# Editing a nanobody against a Saganbacteria phosphohistidine phosphatase

The nanobody covered a surface built mostly from loops on the target, a phosphohistidine phosphatase from Saganbacteria. That surface included an acidic, proline-containing loop, a cluster of histidines and basic residues, and a small hydrophobic patch beside the cluster. The target sequence may represent a single domain of the protein.

Target sequence: MERALYLIQHGEAADEKTDPARPLTQKGREDVAETARFIREAGAEIDEVWYSTKLRARQTAEIIAKTLKLKYSFEKGCLNPNDPVASVADMINHGDKNIAIVGHLPFLAKLASFLLTGVDYKEVVKFKQGGVVSLRKKGGNWGLDESRSFPVQ

Starting nanobody (VHH) sequence: QVQLVESGGGVVQAGGSLRLSCAASGSIFSIAAMAWYRQAPGNVRRLVAAIGKSGDKTNYEDSVRGRFTISRDNAENTVSLQMNSLKPEDTAIYYCNVDLSDDSTNRDYDSWGQGTQVTVSS

The predicted pose of the binder on its target:
Amino acid sequence: MERALYLIQHGEAADEKTDPARPLTQKGREDVAETARFIREAGAEIDEVWYSTKLRARQTAEIIAKTLKLKYSFEKGCLNPNDPVASVADMINHGDKNIAIVGHLPFLAKLASFLLTGVDYKEVVKFKQGGVVSLRKKGGNWGLDESRSFPVQ
Amino acid sequence: QVQLVESGGGVVQAGGSLRLSCAASGSIFSIAAMAWYRQAPGNVRRLVAAIGKSGDKTNYEDSVRGRFTISRDNAENTVSLQMNSLKPEDTAIYYCNVDLSDDSTNRDYDSWGQGTQVTVSS
């Protein structure tokens, strides 16, 4: 069974000097909307969206879910920037859903490294704010899916 | 590493007041926004109030606006939450949080306290 995983960095957020809750900027919202349209046009299937407790991640997840008409979105307490990745990787590997994760660096980079290489410290992909890195599991192994990643690496 | 220690929680009657305090260690306090989150039983952790590093900018959840006041004392490395007109629905564990983004590395840093219980009895 092929599994898909979509790792999405939150869009650009306000500086704390402007708004300490750090909501998405207008540019951040536009970038996320462009990514959401790309995912939709690529024909991606997403069963659930998981997002961190940060306002910027929730707002990013809301745009993604609305554009893709997704029904299931869950705030997770384990997706904060410096949370360990191994338990989340375990949840992903033992599940059967196609998941979108909206979060932060370094967490997302470490998660991608862990799933692709077995260690969390290799820089194997690059993230952009508001962008998506797509992974696909074939034959028990995760690999980068460049056709469903945006913007291009 | 920043360590955050909350205090001031307790049991109070509806309509009462409490003042929460959060002591921060480390040099990052003066360059970071600080926030209070709360987690009611069976729910996720949600933002209550946030304050910018200078103290000039604040943000409040709608349900607490006008009742709660966030403040910070950069000389003592503390952030406080004055909670007035408390209601039973304010019952939760309250967590102090620091949230810092480094634009040059595209990375975030956050840290959380262990939390302090606030219980509002009717």

Every structure and outcome here reflects a model's prediction of the interface, and none was measured in a laboratory. Residues are numbered sequentially along each chain, without an antibody numbering scheme.

In the starting design, CDR2 lay against the target's E16, D19 and P20, while framework residues met its A21 and E75. CDR3 brought acidic side chains to the target's H10, K54, R56 and H104, and ran past its L105 and P106. Each variant was made from the running best and compared with it, beginning with the starting design.

## D to E at position 99 and D to H at position 108

In CDR3, the binder's D99 formed salt bridges with target K54 and R56. Its D108 hydrogen-bonded to target H10 and H104, paired with R56, rested against P81 and made a backbone-to-backbone bond with L105.

Predicted binding was reduced. E99 kept the salt bridges, but H108 lost the links to target H10, H104 and R56, lying instead by P81, N82 and L105. The binder's D103 gained a salt bridge to target R22, while its K53, N106 and R107 lost contacts. Removing the carboxylate from a basic site seems the likelier cause, although the edits were not separated.

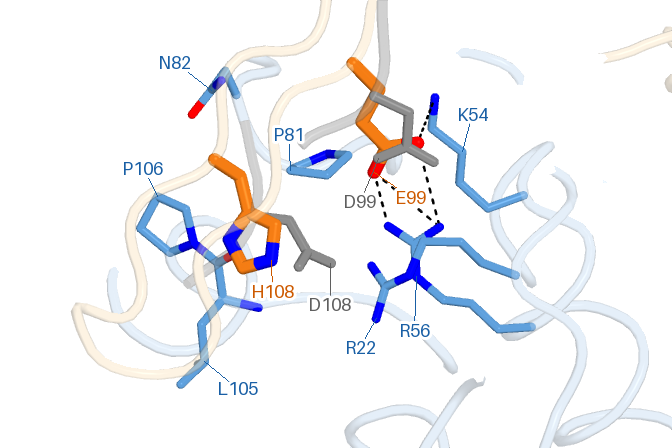
D to H at position 108 and D to E at position 99 near target R22, K54, R56, P81 and L105, with old side chains gray, new ones orange and target residues blue. These views use one predicted model apiece and draw its polar contacts as dashes; the text goes by what most predictions agree on, which may be fewer bonds.

## K to P at position 57 and D to N at position 99

The binder's K57, in CDR2, leaned on target P20, and its D99 supplied negative charge to target K54 and R56.

This variant was far less likely to bind, by the model, which could not place it reliably on the target. Asparagine cannot form salt bridges, and proline restricts the backbone and could have distorted CDR2. Either edit, or both, may have been responsible.

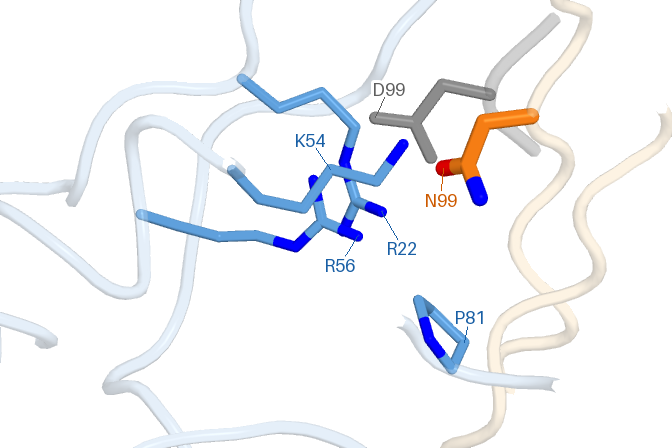
D to N at position 99, shown with target R22, K54, R56 and P81.

## K to T at position 57 and D to E at position 108

The binder's K57 touched target P20, while its D108 sat among target H10, R56 and H104.

The pair was predicted to be advantageous, and the variant became the running best. T57 stayed against target P20, added contact with K17 and hydrogen-bonded to the backbone of E16. E108 retained the aspartate's interactions and also fitted against target H104. A short hydroxyl side chain may suit the edge of the loop, and a longer acid may fill the histidine site better, but neither edit can be credited alone.

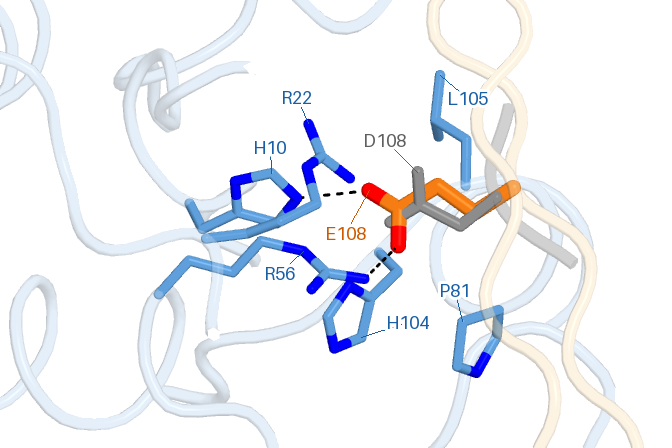
D to E at position 108, shown with target H10, R22, R56, P81, H104 and L105.

## A to D at position 50 and T to F at position 58

Both edits fell in CDR2, where the binder's A50 sat against target P20 and its T58 only grazed that proline.

The result was a much poorer predicted binder, with no dependable binding geometry. Aspartate may have forced a charge against the nonpolar proline ring, a costly place to shed its water. A contribution from the bulky phenylalanine could not be excluded.

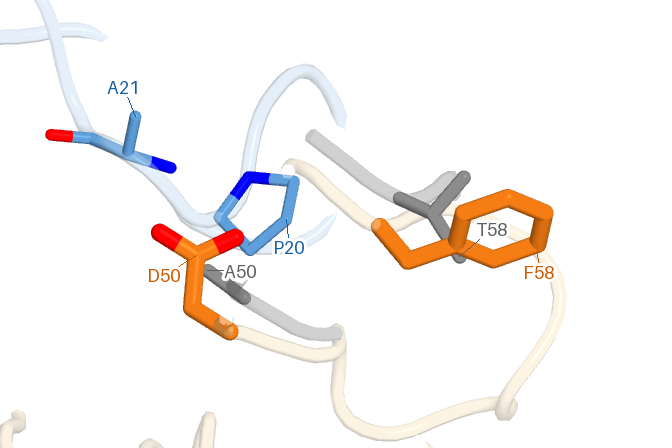
A to D at position 50 and T to F at position 58, shown with target P20 and A21.

## T to H at position 57

The binder's T57 hydrogen-bonded to the backbone of target E16 and lay against K17 and P20.

The edit was expected to hurt. H57 still touched target K17 and P20, but its hydrogen bond moved to the backbone of K17. The larger ring probably could not reproduce the short hydroxyl's fit to target E16.

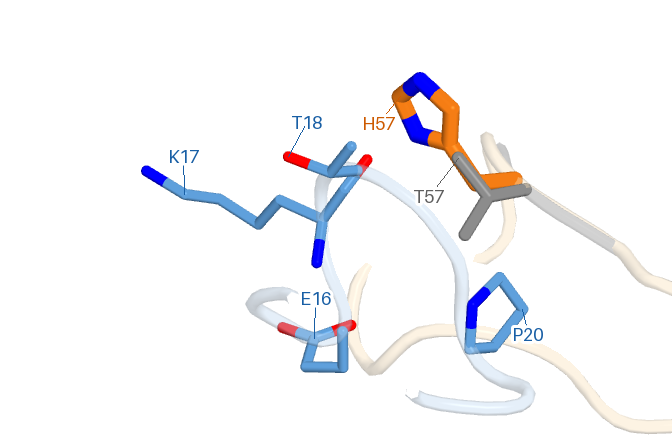
T to H at position 57, shown with target E16, K17, T18 and P20.

## I to V at position 51

The binder's I51, in CDR2, had only marginal contact with target P20.

Predicted binding was essentially unchanged, and the running best kept its isoleucine. V51 was just as peripheral, so the missing carbon probably had little role at the interface.

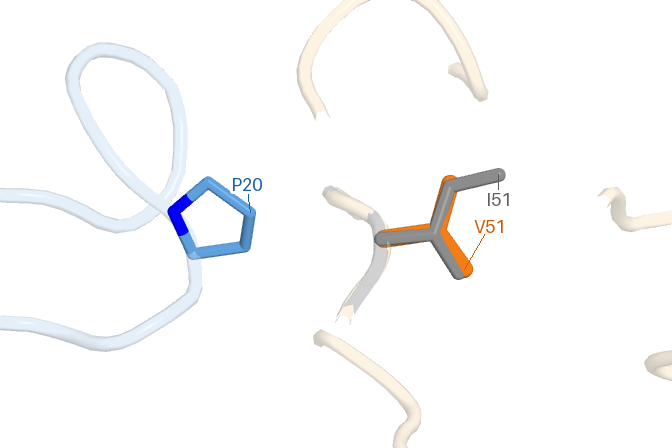
I to V at position 51, shown with target P20.

## T to S at position 57 and S to A at position 101

The binder's T57 bonded to the backbone of target E16 and touched K17 and P20. In CDR3, its S101 hydrogen-bonded to target R22.

These edits were predicted to be tolerated, with no clear gain, and were not carried forward. S57 preserved the bond to target E16 and the contact with P20 but let go of K17, while A101 merely brushed R22. Elsewhere, binder V44 met target G77, and binder D110 bonded to the backbone of target N82. The hydroxyl at position 101 therefore looked dispensable, though other changes may have offset its loss.

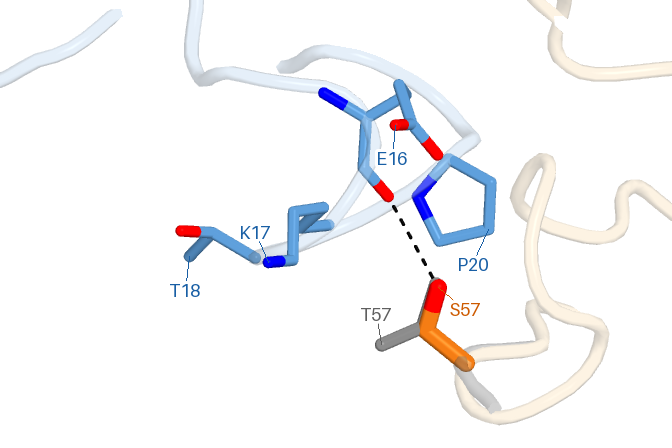
T to S at position 57, shown with target E16, K17, T18 and P20.

## N to S at position 59

The binder's N59, in CDR2, hydrogen-bonded to target D19 and rested against P20 and A21.

By the model, this variant was about as likely to bind as the running best, which stayed in place. S59 kept the bond to target D19 and the contact with P20, which may explain why it sufficed without reaching A21. Salt bridges from binder R46 to target E75 and from binder D99 to target K54 also disappeared, and R46 settled against target R58, with no evident net cost.

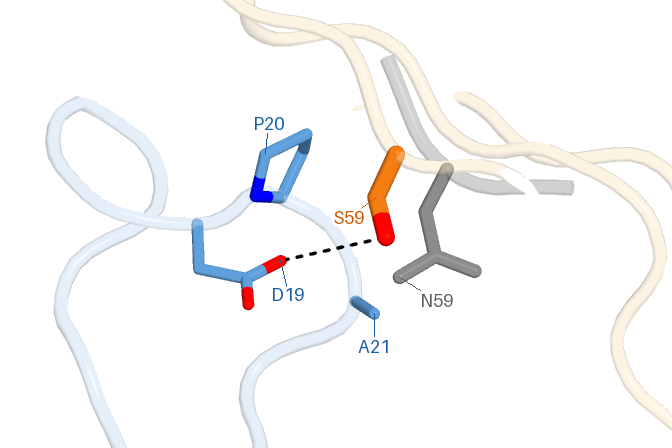
N to S at position 59, shown with target D19, P20 and A21.

## R to E at position 107

The binder's R107, in CDR3, lay against target P106.

Reversing the charge left predicted binding about the same, and arginine was retained. E107 only skimmed target L105 and P106. Since the arginine had made no salt bridge to the target, its charge probably mattered little.

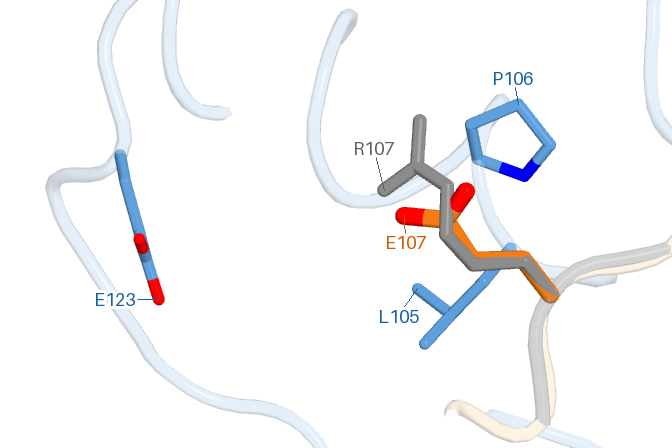
R to E at position 107, shown with target L105, P106 and E123.

## D to W at position 110

In CDR3, the binder's D110 formed a salt bridge with target K54, touched P81 and made a backbone hydrogen bond to N82.

The edit was predicted to be severely damaging, and the model found no convincing arrangement of the complex. Tryptophan removed the charge facing target K54 and added a large ring beside P81. Lost pairing and crowding were both plausible causes.

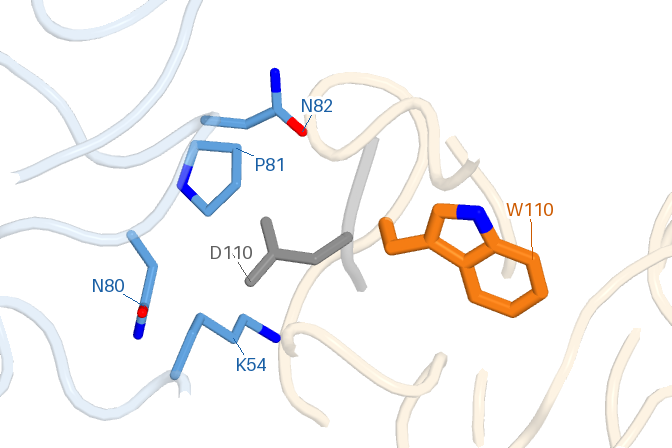
D to W at position 110, with the variant laid onto the earlier design's pose beside target K54, N80, P81 and N82.

## N to G at position 106

In the running best, the binder's N106 in CDR3 made only glancing contact with target Q9, L105 and Q129.

Removing the side chain was expected neither to help nor to hurt, and the edit was not kept. G106 remained loosely near target Q9 and L105, suggesting that the asparagine had contributed little.

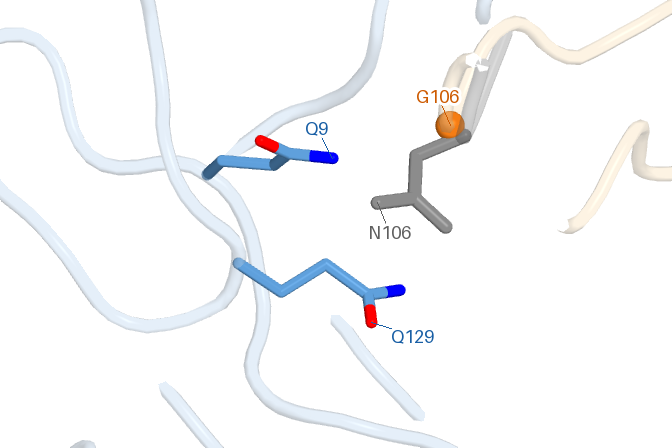
N to G at position 106, shown with target Q9 and Q129.

## T to V at position 105 and D to Y at position 110

The binder's T105, in CDR3, had no persistent contact with the target. Its D110 paired with target K54 and met P81 and N82.

Predicted binding fell sharply, and the variant's placement on the target was uncertain. Because tryptophan alone at position 110 had done much the same, replacing that acid with an aromatic ring was the likelier cause. The valine was not tested separately.

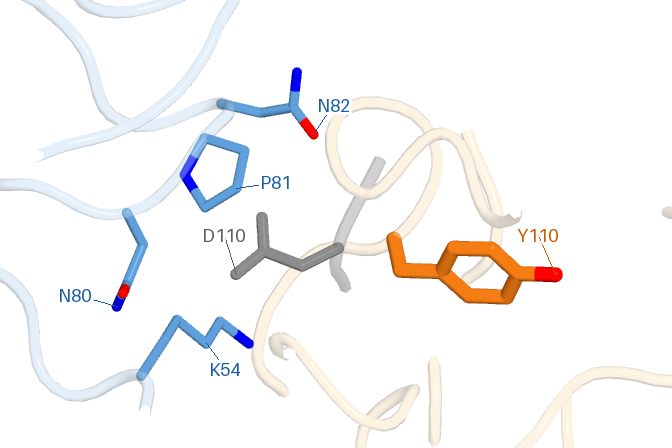
D to Y at position 110, with the variant laid onto the earlier design's pose beside target K54, N80, P81 and N82.

## A to I at position 33

The binder's A33, in CDR1, touched target E16.

Isoleucine made a better predicted binder, which became the running best. I33 kept the contact with target E16 and extended to P20 and R22. Its branched side chain probably filled space that alanine had left open, covering the proline ring and the nonpolar parts of the charged side chains. As the only edit in this variant, it could be credited with the gain.

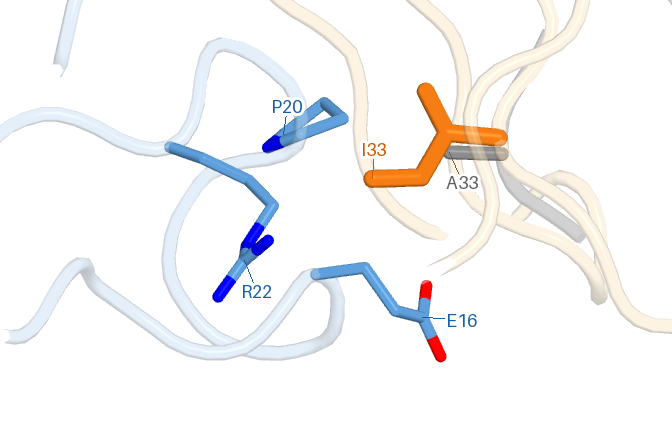
A to I at position 33, shown with target E16, P20 and R22.

## N to Y at position 59 and E to Y at position 108

The binder's N59 hydrogen-bonded to target D19 beside P20 and A21. Its E108 engaged target H10, R56 and H104, along with P81 and the backbone of L105.

The variant was less likely to bind, by the model, and was set aside. Y59 still lay against target P20 and A21 but lost the bond to D19. Y108 gave up the glutamate's polar network and rested on target L105 and P106, while binder D110 lost its packing against target K54. Nonpolar contact apparently did not repay the lost polar bonds, though the cost could not be divided between the edits.

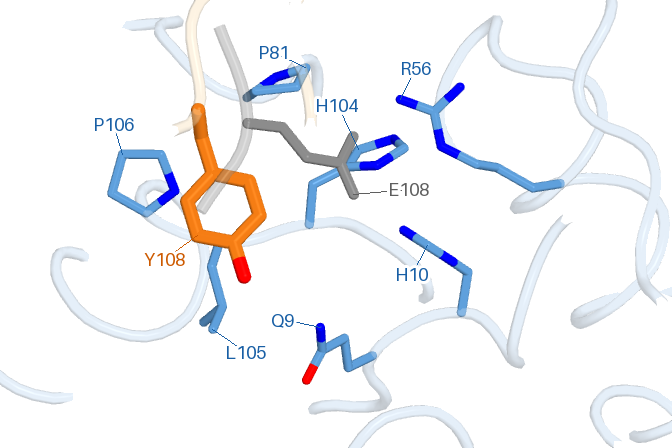
E to Y at position 108, shown with target Q9, H10, R56, P81, H104, L105 and P106.

## T to N at position 58

The binder's T58 lay at the fringe of the interface, just within reach of target P20.

The model predicted no real change in binding, so threonine stayed. N58 was equally marginal, as might be expected when small polar residues are exchanged at a site that scarcely meets the target.

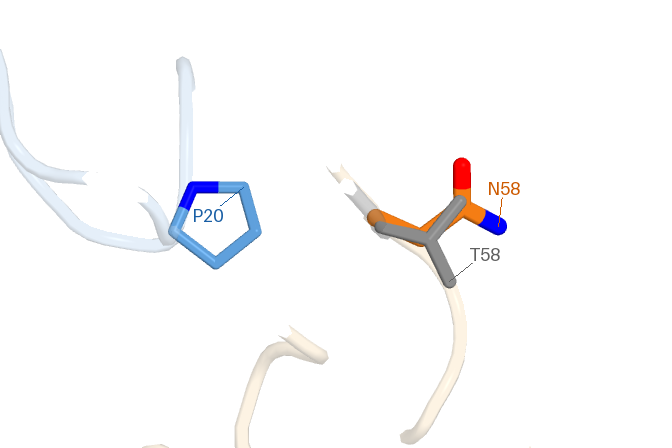
T to N at position 58, shown with target P20.

## A to L at position 50

The binder's A50 fitted against target P20.

Leucine was expected to hurt binding badly and was not kept. L50 touched both target P20 and A21, but binder L47 lost its contact with A21 and binder N59 lost its contact with P20. An unfavorable approach of binder R46 to target R58 also vanished, without rescuing the variant. The larger side chain probably held the target loop away from the neighboring binder residues. Together with the earlier aspartate variant, this suggested little room at position 50, even for a nonpolar group.

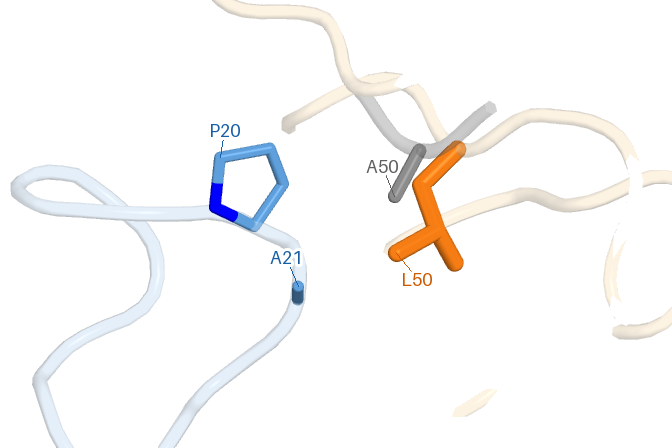
A to L at position 50, shown with target P20 and A21.

## The resulting design

The best design overall carried A to I at position 33, K to T at position 57 and D to E at position 108. It was a far better predicted binder than the start, and the model was confident in its interface.

Final nanobody sequence: QVQLVESGGGVVQAGGSLRLSCAASGSIFSIAIMAWYRQAPGNVRRLVAAIGKSGDTTNYEDSVRGRFTISRDNAENTVSLQMNSLKPEDTAIYYCNVDLSDDSTNREYDSWGQGTQVTVSS

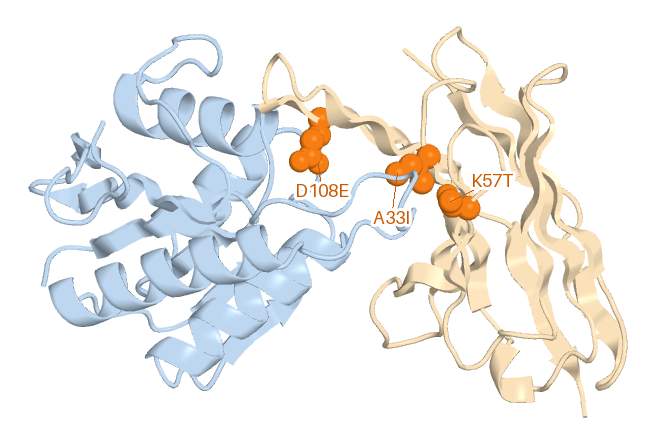
The whole final complex, with the target pale blue, the binder pale orange and side chains that differ from the start shown as orange spheres.

## What this target wants from a binder

The predictions favored acidic CDR3 residues facing the target's basic cluster. Binder position 108 reached target H10, R56 and H104, with glutamate in the best design. Aspartate at position 99 paired with target K54 and R56, and aspartate at position 110 with K54. Every variant that removed one of these charges was a poorer predicted binder, although only position 110 was tested alone.

Around target P20, the predictions favored a close match in size. That meant isoleucine at binder position 33, alanine at 50, a small hydroxyl side chain at 57 to reach the backbone of target E16, and asparagine or serine at 59 to bond with target D19. Binder positions 51, 58, 101, 106 and 107 each accepted a substitution with little predicted effect.

By the model, the edits to avoid were a larger side chain at position 50, histidine at 57 and an aromatic ring at 110. Rings at 108 and proline at 57 were also suspect, though they were seen only alongside other edits.